# Redesigning a minibinder against an MPN domain-containing protein

Our target was an MPN domain-containing protein from Oxalobacteraceae.

Target sequence: MCRRQEEDAIISEALAILRRRTSRASYKRANSPTEVRRLLMLTYGAAEKEHFGILWLDVKNRIIKREILFTGTLASCSVYPREVVKAGLALNASGCILFHNHPSGMAEPSEADRLLTRHITQALGLVDMRVLDHIIVTGELAYSFAEHGEL

Starting binder sequence: FFDEEELTEEELEYFEEYEIILEVAEVLIERIAKEGGKFNKEFVKLIIREMEEFQERIEEGEDPEEAIEELKEDLREIYREYKRARRQ

A model of the two together, with the target as the first chain:
Amino acid sequence: MCRRQEEDAIISEALAILRRRTSRASYKRANSPTEVRRLLMLTYGAAEKEHFGILWLDVKNRIIKREILFTGTLASCSVYPREVVKAGLALNASGCILFHNHPSGMAEPSEADRLLTRHITQALGLVDMRVLDHIIVTGELAYSFAEHGEL
Amino acid sequence: FFDEEELTEEELEYFEEYEIILEVAEVLIERIAKEGGKFNKEFVKLIIREMEEFQERIEEGEDPEEAIEELKEDLREIYREYKRARRQ
């Protein structure tokens, strides 16, 4: 890389780190479904790549960790329920909120989104972890599985 | 459980559900063995026994839907008892 390209890469990486740090503090203070959706839209809504993640919750439904499970192209899916269960058990989580963004701008879930949500819910249910919601965000919209009765 | 090519959509759904149950049972066995504890071998044996009893019930012609729901509840109960034993 030339010097300008290397400098641009360093600056971009630094900005990404600052964004992640700021987001962690905001998620720890979030205490309502509306606030969580707003933060997810701000963090992921305009992202060019699909990110699939989990907000892990304690018994008082406080967010104890935000974890990205997958980053990739729109057509790619490699989220495995067994790995979700391992992560939740390691944190002693009580439940979670699933989330991801659609770079396409269409907030409604695909059939693959519904299937994955069902499989994760089934797996976590076996270990007494509740999926409270799955939130899909775009730059302008958010879709909640729970509000649509799909959980 | 290898006759999936002739299955209805409902039967395929129960087969997929069993695969998830099997994967979670494996995760639990690994975690219990890793954490150590006085009764860990016994909890692992209980999980294995429930998986084997499920297979026997299916071979004897029990309704798969009922057998799967019983297996799910039995595994949840074993995990809850494991958690209680860990807190003591």
């Amino acid at each position: 890389m030339c010097r300008r390209q290397e400098e641009d890469a360093i600056i971009s990486e630094a900005l990404a780190i600052l964004r992640r740090r700021t987001s962690r503090a905001s998620y720890k203070r979030a205490n309502s479904p509306t606030e969580v959706r707003r933060l997810l839209m701000l963090t992921y809504g305009a992202a060019e790549k699909e990110h699939f993640g989990i907000l892990w919750l304690d018994v008082k439904n406080r967010i104890i960790k935000r974890e990205i499970l997958f980053t990739g192209t729109l057509a790619s899916c490699s989220v495995y329920p067994r790995e979700v269960v391992k992560a939740g058990l390691a944190l002693n989580a009580s439940g979670c909120i699933l989330f991801h963004n659609h770079p396409s701008g269409m907030a409604e879930p695909s059939e693959a989104d519904r299937l994955l949500t069902r499989h994760i819910t089934q797996a976590l249910g076996l270990v007494d972890m509740r999926v409270l919601d799955h939130i899909i965000v775009t730059g302008e919209l958010a879709y909640s599985f729970a509000e649509h009765g799909e959980l | 459980f290898f006759d999936e090519e002739e299955l209805t959509e409902e039967e395929l759904e129960y087969f997929e559900e069993y695969e998830i149950i099997l994967e979670v049972a494996e995760v639990l066995i690994e975690r219990i063995a890793k954490e150590g504890g006085k009764f860990n071998k016994e909890f692992v044996k209980l999980i294995i026994r429930e998986m084997e009893e499920f297979q026997e019930r299916i071979e004897e012609g029990e309704d798969p839907e009922e057998a799967i729901e019983e297996l799910k509840e039995d595994l949840r109960e074993i995990y809850r008892e494991y958690k209680r034993a860990r807190r003591q």

Every structure and every change in binding you will see was predicted by computer, and none was checked by measurement.

## 1. I20T/V24F/K72S

Our first candidate, I20T/V24F/K72S, was predicted to bind worse than the starting design, our initial baseline. Binder I20 had packed against target H119 and A123, V24 against A123 and L126, and K72 against L126. The candidate could not be placed reliably, perhaps because all three substitutions reshaped one largely nonpolar patch.

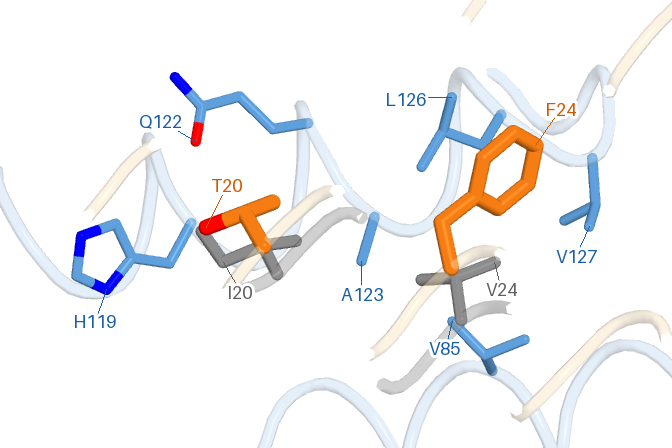
V24F and I20T on the earlier pose near target H119, A123 and L126, with old side chains gray, new ones orange and target residues blue. Only one of the repeated predictions is pictured each time, with dashes for its possible hydrogen bonds; the text counts only contacts that most of the models share.

## 2. L71F/K72G

The L71F/K72G change helped predicted binding and became the baseline. In binder helix 3, position 71 made no lasting target contact either way, and glycine 72 only grazed target L126, where lysine had packed. Meanwhile, binder E17 gained packing and a hydrogen bond with target Q122, which may explain the improvement.

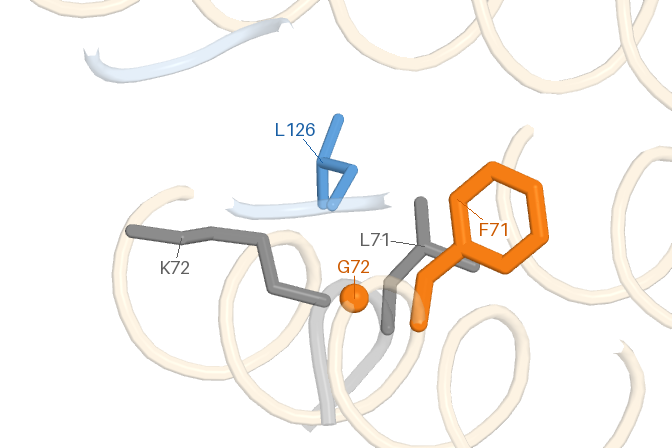
K72G and L71F, with target L126.

## 3. Y79L/R80I

With Y79L/R80I, modelled association deteriorated sharply. In helix 3, Y79 had rested on target L89, and R80 had formed a salt bridge with target D128. Leucine is shorter than tyrosine, and isoleucine cannot pair with an acid, so either could explain why no convincing complex emerged.

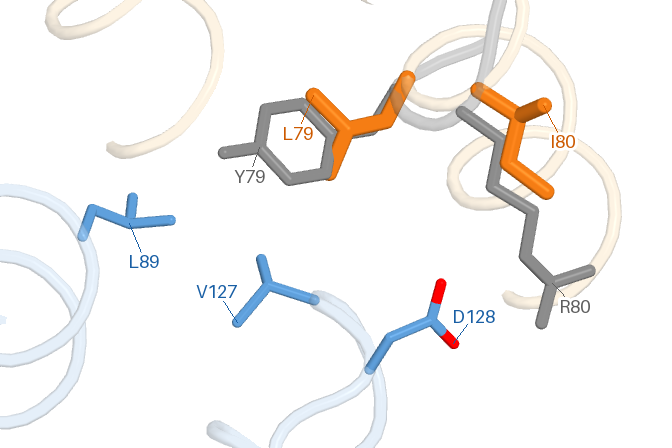
Y79L and R80I on the earlier pose, near target L89, V127 and D128.

## 4. E30A

On its own, E30A made the binder a weaker predicted partner. This helix 1 glutamate had formed a salt bridge with target R82, which alanine cannot do. The binding arrangement became uncertain, suggesting that the charge pair helped hold it.

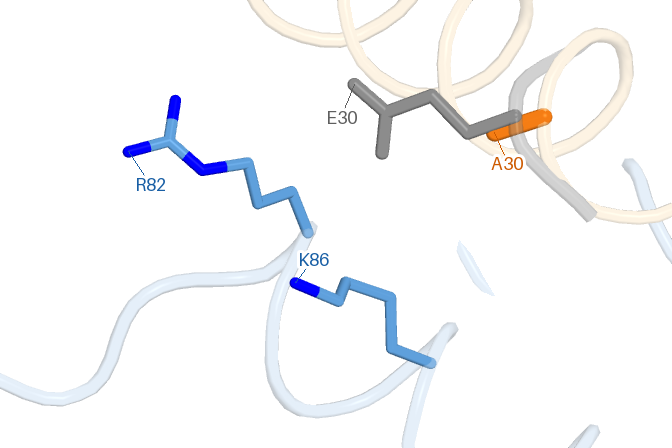
E30A, with target R82 and K86.

## 5. V27E/E30T

The V27E/E30T change badly hurt predicted binding and left no dependable pose. Threonine also removed the acid at 30, while glutamate replaced a valine packed against target R82 and K86. Why would an acid not suit two basic neighbors? Possibly the valine lay against their hydrocarbon stems, away from the charged tips.

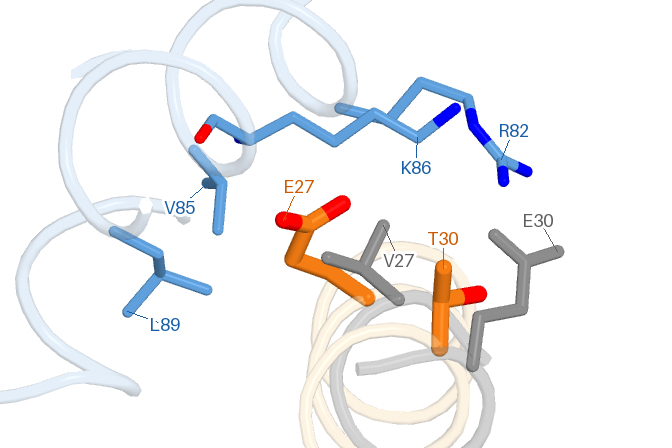
V27E and E30T on the earlier pose, near target R82, V85, K86 and L89.

## 6. E16Q/E50A

With E16Q/E50A, computed association improved greatly, giving us a new baseline. E16, in helix 1, had packed and hydrogen-bonded with target H119, which glutamine hardly reached. Position 50, in helix 2, had no steady target contact before or after. Binder R80 added packing against target D128, but the contacts hardly explain so large a gain.

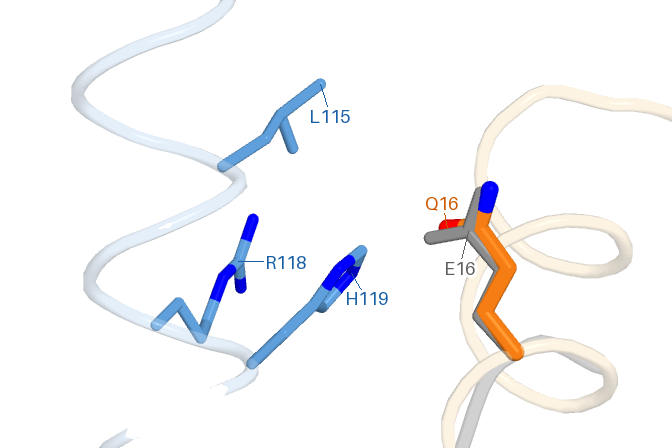
E16Q, with target L115, R118 and H119.

## 7. E23M/V44I

Next, E23M/V44I was predicted to make the binder bind far worse. In helix 1, E23 had packed on target R82; methionine kept that contact and added target P81. Position 44, in helix 2, stayed off the interface. Nothing in those contacts accounts for the loss.

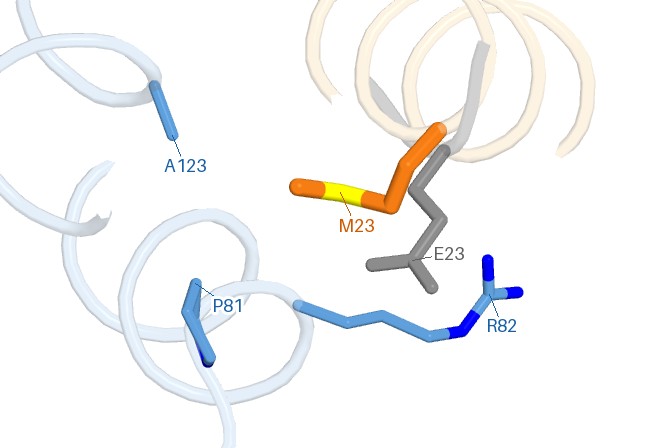
E23M, with target P81, R82 and A123.

## 8. E4V/I20V/E23M

The E4V/I20V/E23M change hurt predicted binding. Methionine again reached target P81 and R82. The shorter valine at 20 kept target A123 but exchanged H119 for Q122, while loop position 4 held no target contact. We cannot single out a cause.

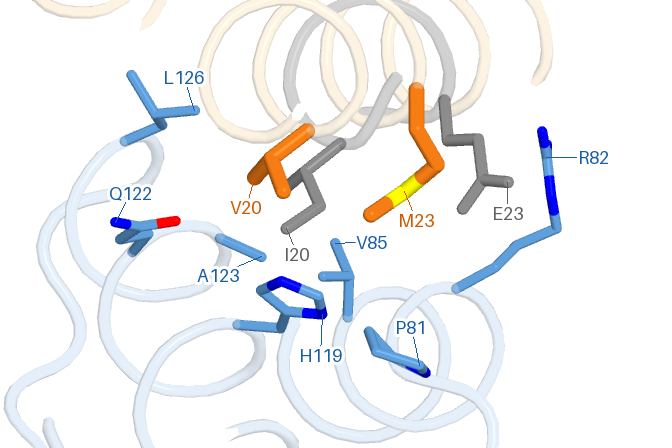
I20V and E23M, with target P81, R82, H119, Q122 and A123.

## 9. Q16I/I20L

With Q16I/I20L, association fell steeply in the prediction, and the binder's position became unclear. Q16 had only brushed target H119, whereas I20 had packed on both H119 and A123. Leucine matches isoleucine in size but branches differently, so shape may have mattered here, although Q16I could also be responsible.

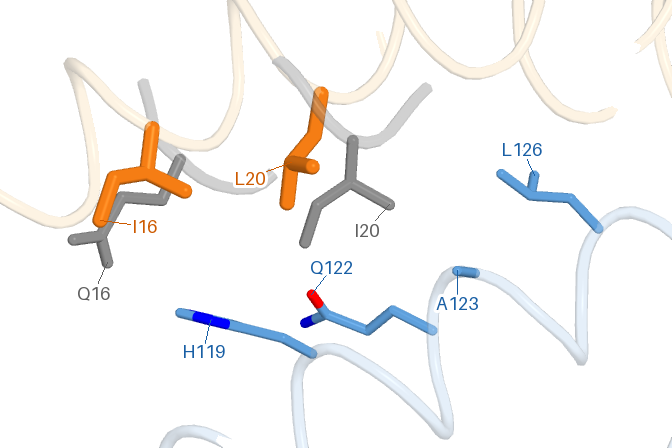
I20L and Q16I on the earlier pose, near target H119, Q122, A123 and L126.

## 10. E13L/L75Y

E13L/L75Y made for a much poorer predicted binder, with no trustworthy pose. Leucine removed the salt bridge between E13, in helix 1, and target R118. L75 had no steady target contact, though a bulkier tyrosine might have disturbed packing within the binder.

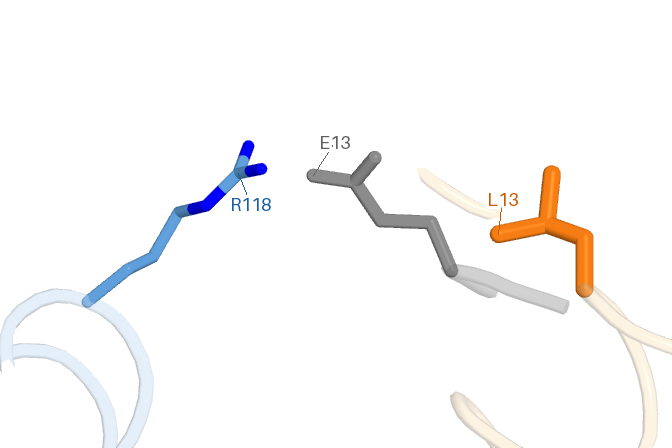
E13L on the earlier pose, near target R118.

## 11. R31D/G72D/Y79E

The R31D/G72D/Y79E change was very damaging to computed binding. R31 had packed on target L89 and hydrogen-bonded to its backbone, G72 had skimmed target L126, and Y79 had packed on target V127. That put three acids beside hydrophobic residues, plausibly explaining why the complex could not be modelled with confidence.

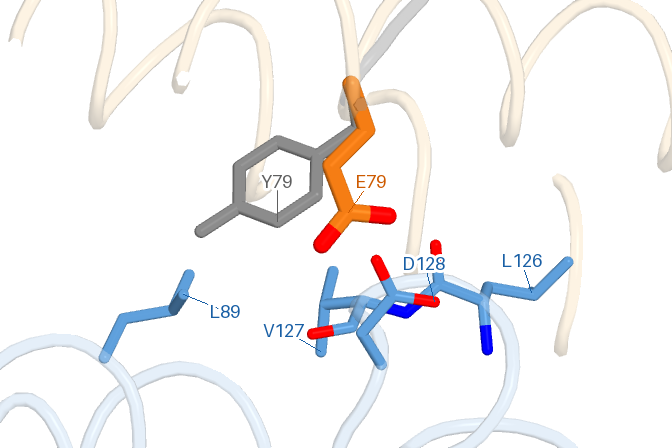
Y79E on the earlier pose, near target L89, L126, V127 and D128.

## 12. Q16Y/V27W

With Q16Y/V27W, predicted association worsened greatly, and no clear pose remained. Large rings replaced a glutamine at the edge of target H119 and a valine nestled against target R82 and K86. Tryptophan may simply have been too big, though the tyrosine was not tested separately.

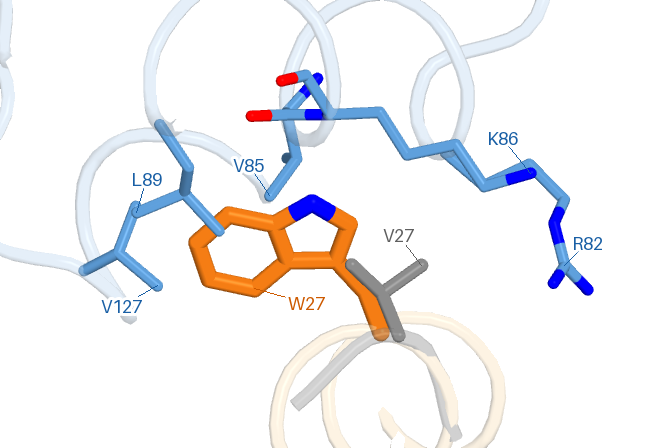
V27W on the earlier pose, near target R82, V85, K86 and L89.

## 13. E13H/E23Q

E13H/E23Q left the binder far weaker in the prediction. Histidine lost the salt bridge to target R118 and made no steady replacement contact. Glutamine 23 still packed on target R82 and added a hydrogen bond to its backbone, while binder V27 gained target V85. As in candidate 10, losing the acid at 13 was a plausible cause.

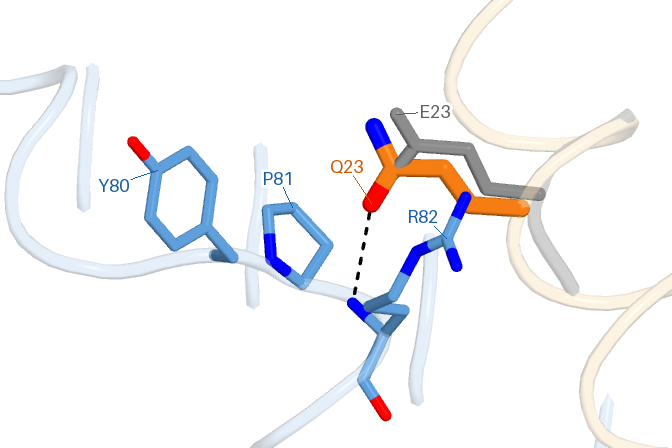
E23Q, with target Y80, P81 and R82.

## 14. I20V/E23M/E69R

The I20V/E23M/E69R change was about neutral for predicted binding, so the baseline stayed. Valine 20 kept target H119 and A123 and added Q122, methionine covered target P81 and R82, and helix 3 position 69 remained out of contact. Notice that candidate 8 shared two of these substitutions yet fared worse, hinting that positions off the interface mattered.

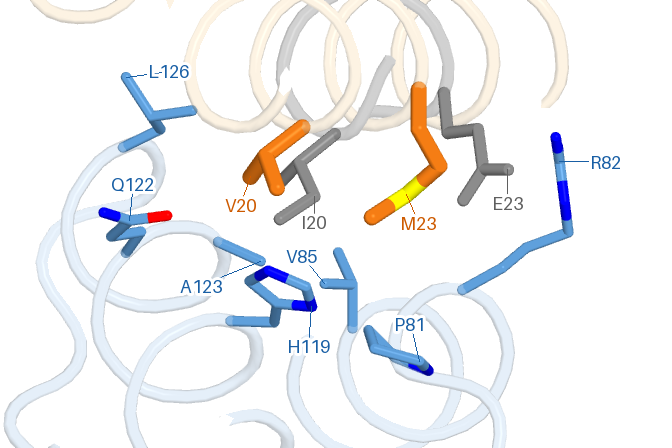
I20V and E23M, with target P81, R82, H119, Q122 and A123.

## 15. E5D/K45P/R87A

With E5D/K45P/R87A, modelled association improved, and this became the baseline. These positions, in a loop, helix 2 and helix 3 respectively, made no steady target contact before or after. Proline often disrupts helices and might have altered the binder's shape, but the contacts offer no explanation.

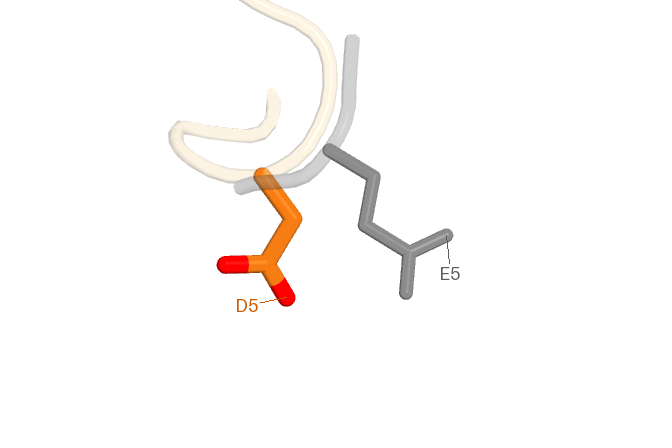
E5D, with no target residue close enough to be drawn.

## 16. I21V/V24A

I21V/V24A was predicted to make the binder bind much worse, and its placement became unreliable. In helix 1, I21 had packed on target L126, and V24 on A123 and L126. Both substitutions trimmed carbon from this hydrophobic contact, probably leaving it underfilled.

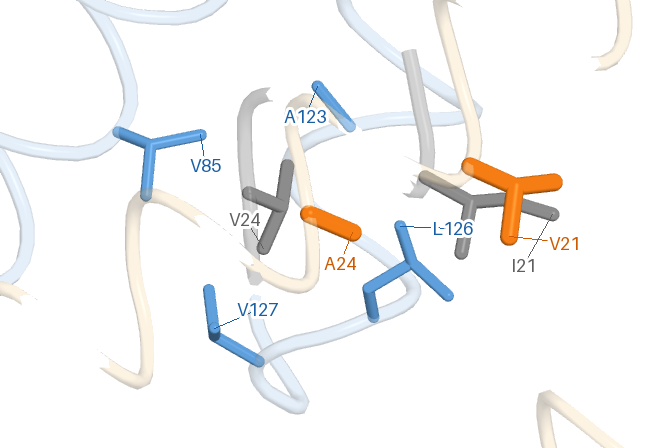
V24A and I21V on the earlier pose, near target V85, A123, L126 and V127.

## 17. E17L/R76N

The E17L/R76N change severely hurt predicted binding, leaving no credible pose. E17 had lightly touched target Q122, and R76 had packed on target L126. Leucine cannot hydrogen-bond through its side chain, and asparagine lacks arginine's long hydrocarbon stem; either loss could have contributed.

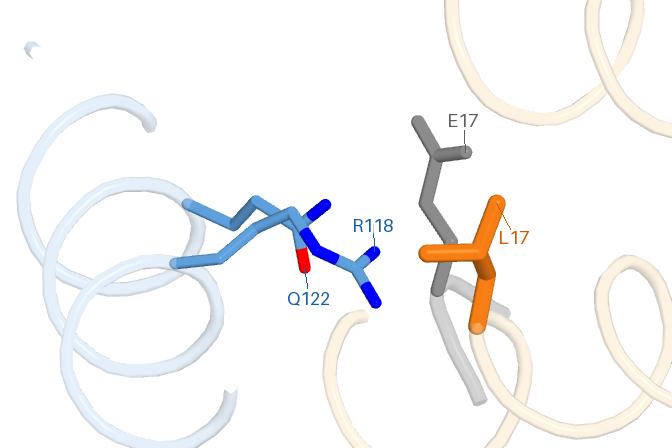
E17L on the earlier pose, near target R118 and Q122.

## 18. E23I/V24A/Y79F

With E23I/V24A/Y79F, computed association dropped heavily, and the pose was unresolved. E23 had packed on target R82, V24 on A123 and L126, and Y79 on L89 and V127. Phenylalanine kept the ring, and isoleucine introduced a branched, nonpolar side chain. V24A, shared with candidate 16, was a suspect, but it was never tested alone.

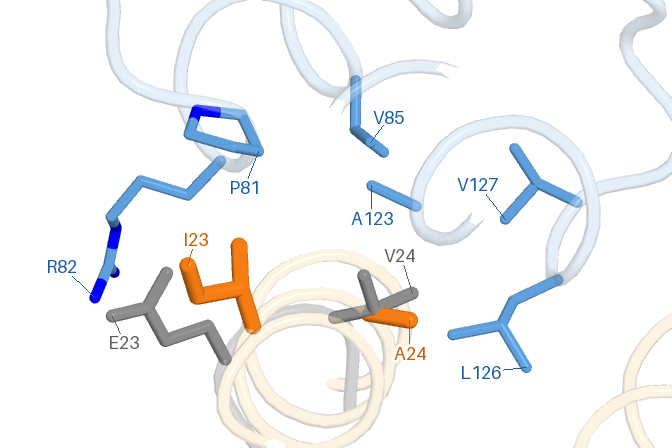
V24A and E23I on the earlier pose, near target P81, R82, A123 and L126.

## 19. E23M

By itself, E23M made the binder a better predicted partner and was kept. Glutamate had packed on target R82 without a salt bridge; flexible, nonpolar methionine covered both R82 and P81, which likely suited that surface better. Binder K83 also gained a hydrogen bond to target N92. The poorer showings of candidates 7, 8 and 14 may therefore have reflected the accompanying substitutions or the earlier baseline.

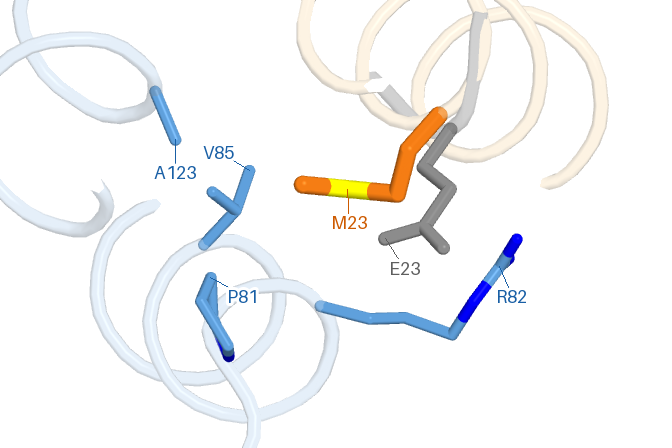
E23M, with target P81, R82, V85 and A123.

## What this target wants from a binder

Candidate 19 was our best design, carrying E5D/E16Q/E23M/K45P/E50A/L71F/K72G/R87A. It had a confidently modelled interface and was predicted to bind far better than the start.

Final binder sequence: FFDEDELTEEELEYFQEYEIILMVAEVLIERIAKEGGKFNKEFVPLIIRAMEEFQERIEEGEDPEEAIEEFGEDLREIYREYKRARAQ

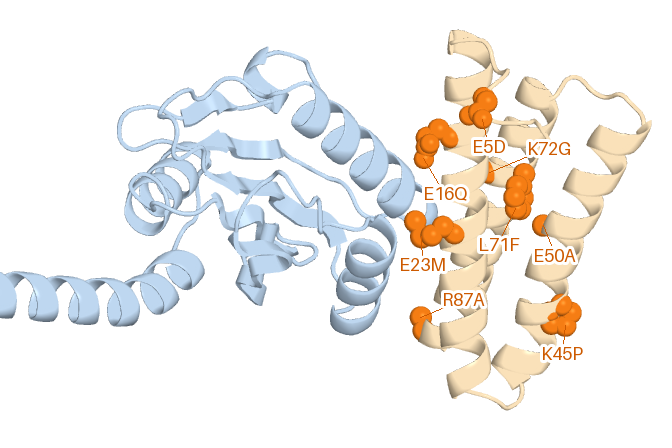
The whole final complex, with the target pale blue, the binder pale orange and side chains that differ from the start as orange spheres.

So what did the predictions favor? At the center, they favored closely fitted hydrophobic side chains from helix 1: I20, I21, V24 and L28 against target A123, L126 and V127, compact V27 against target K86, and methionine 23 across target P81 and R82. From helix 3, aromatic Y79 covered target L89 and V127, and the long R76 lay on L126.

Around that center, they favored matched polar partners: binder E13 with target R118, E26 with R82, R80 with D128, R31 with the L89 backbone, and K83 with N92. The acid at 30 also seemed worth keeping, although its salt bridge was not among the final contacts.

The predictions argued against removing those salt bridges, putting acids beside the hydrophobic patch, shrinking positions 21 and 24, or forcing large rings into 24 and 27. Most of these lessons came from combined substitutions, so take them as leads for individual positions.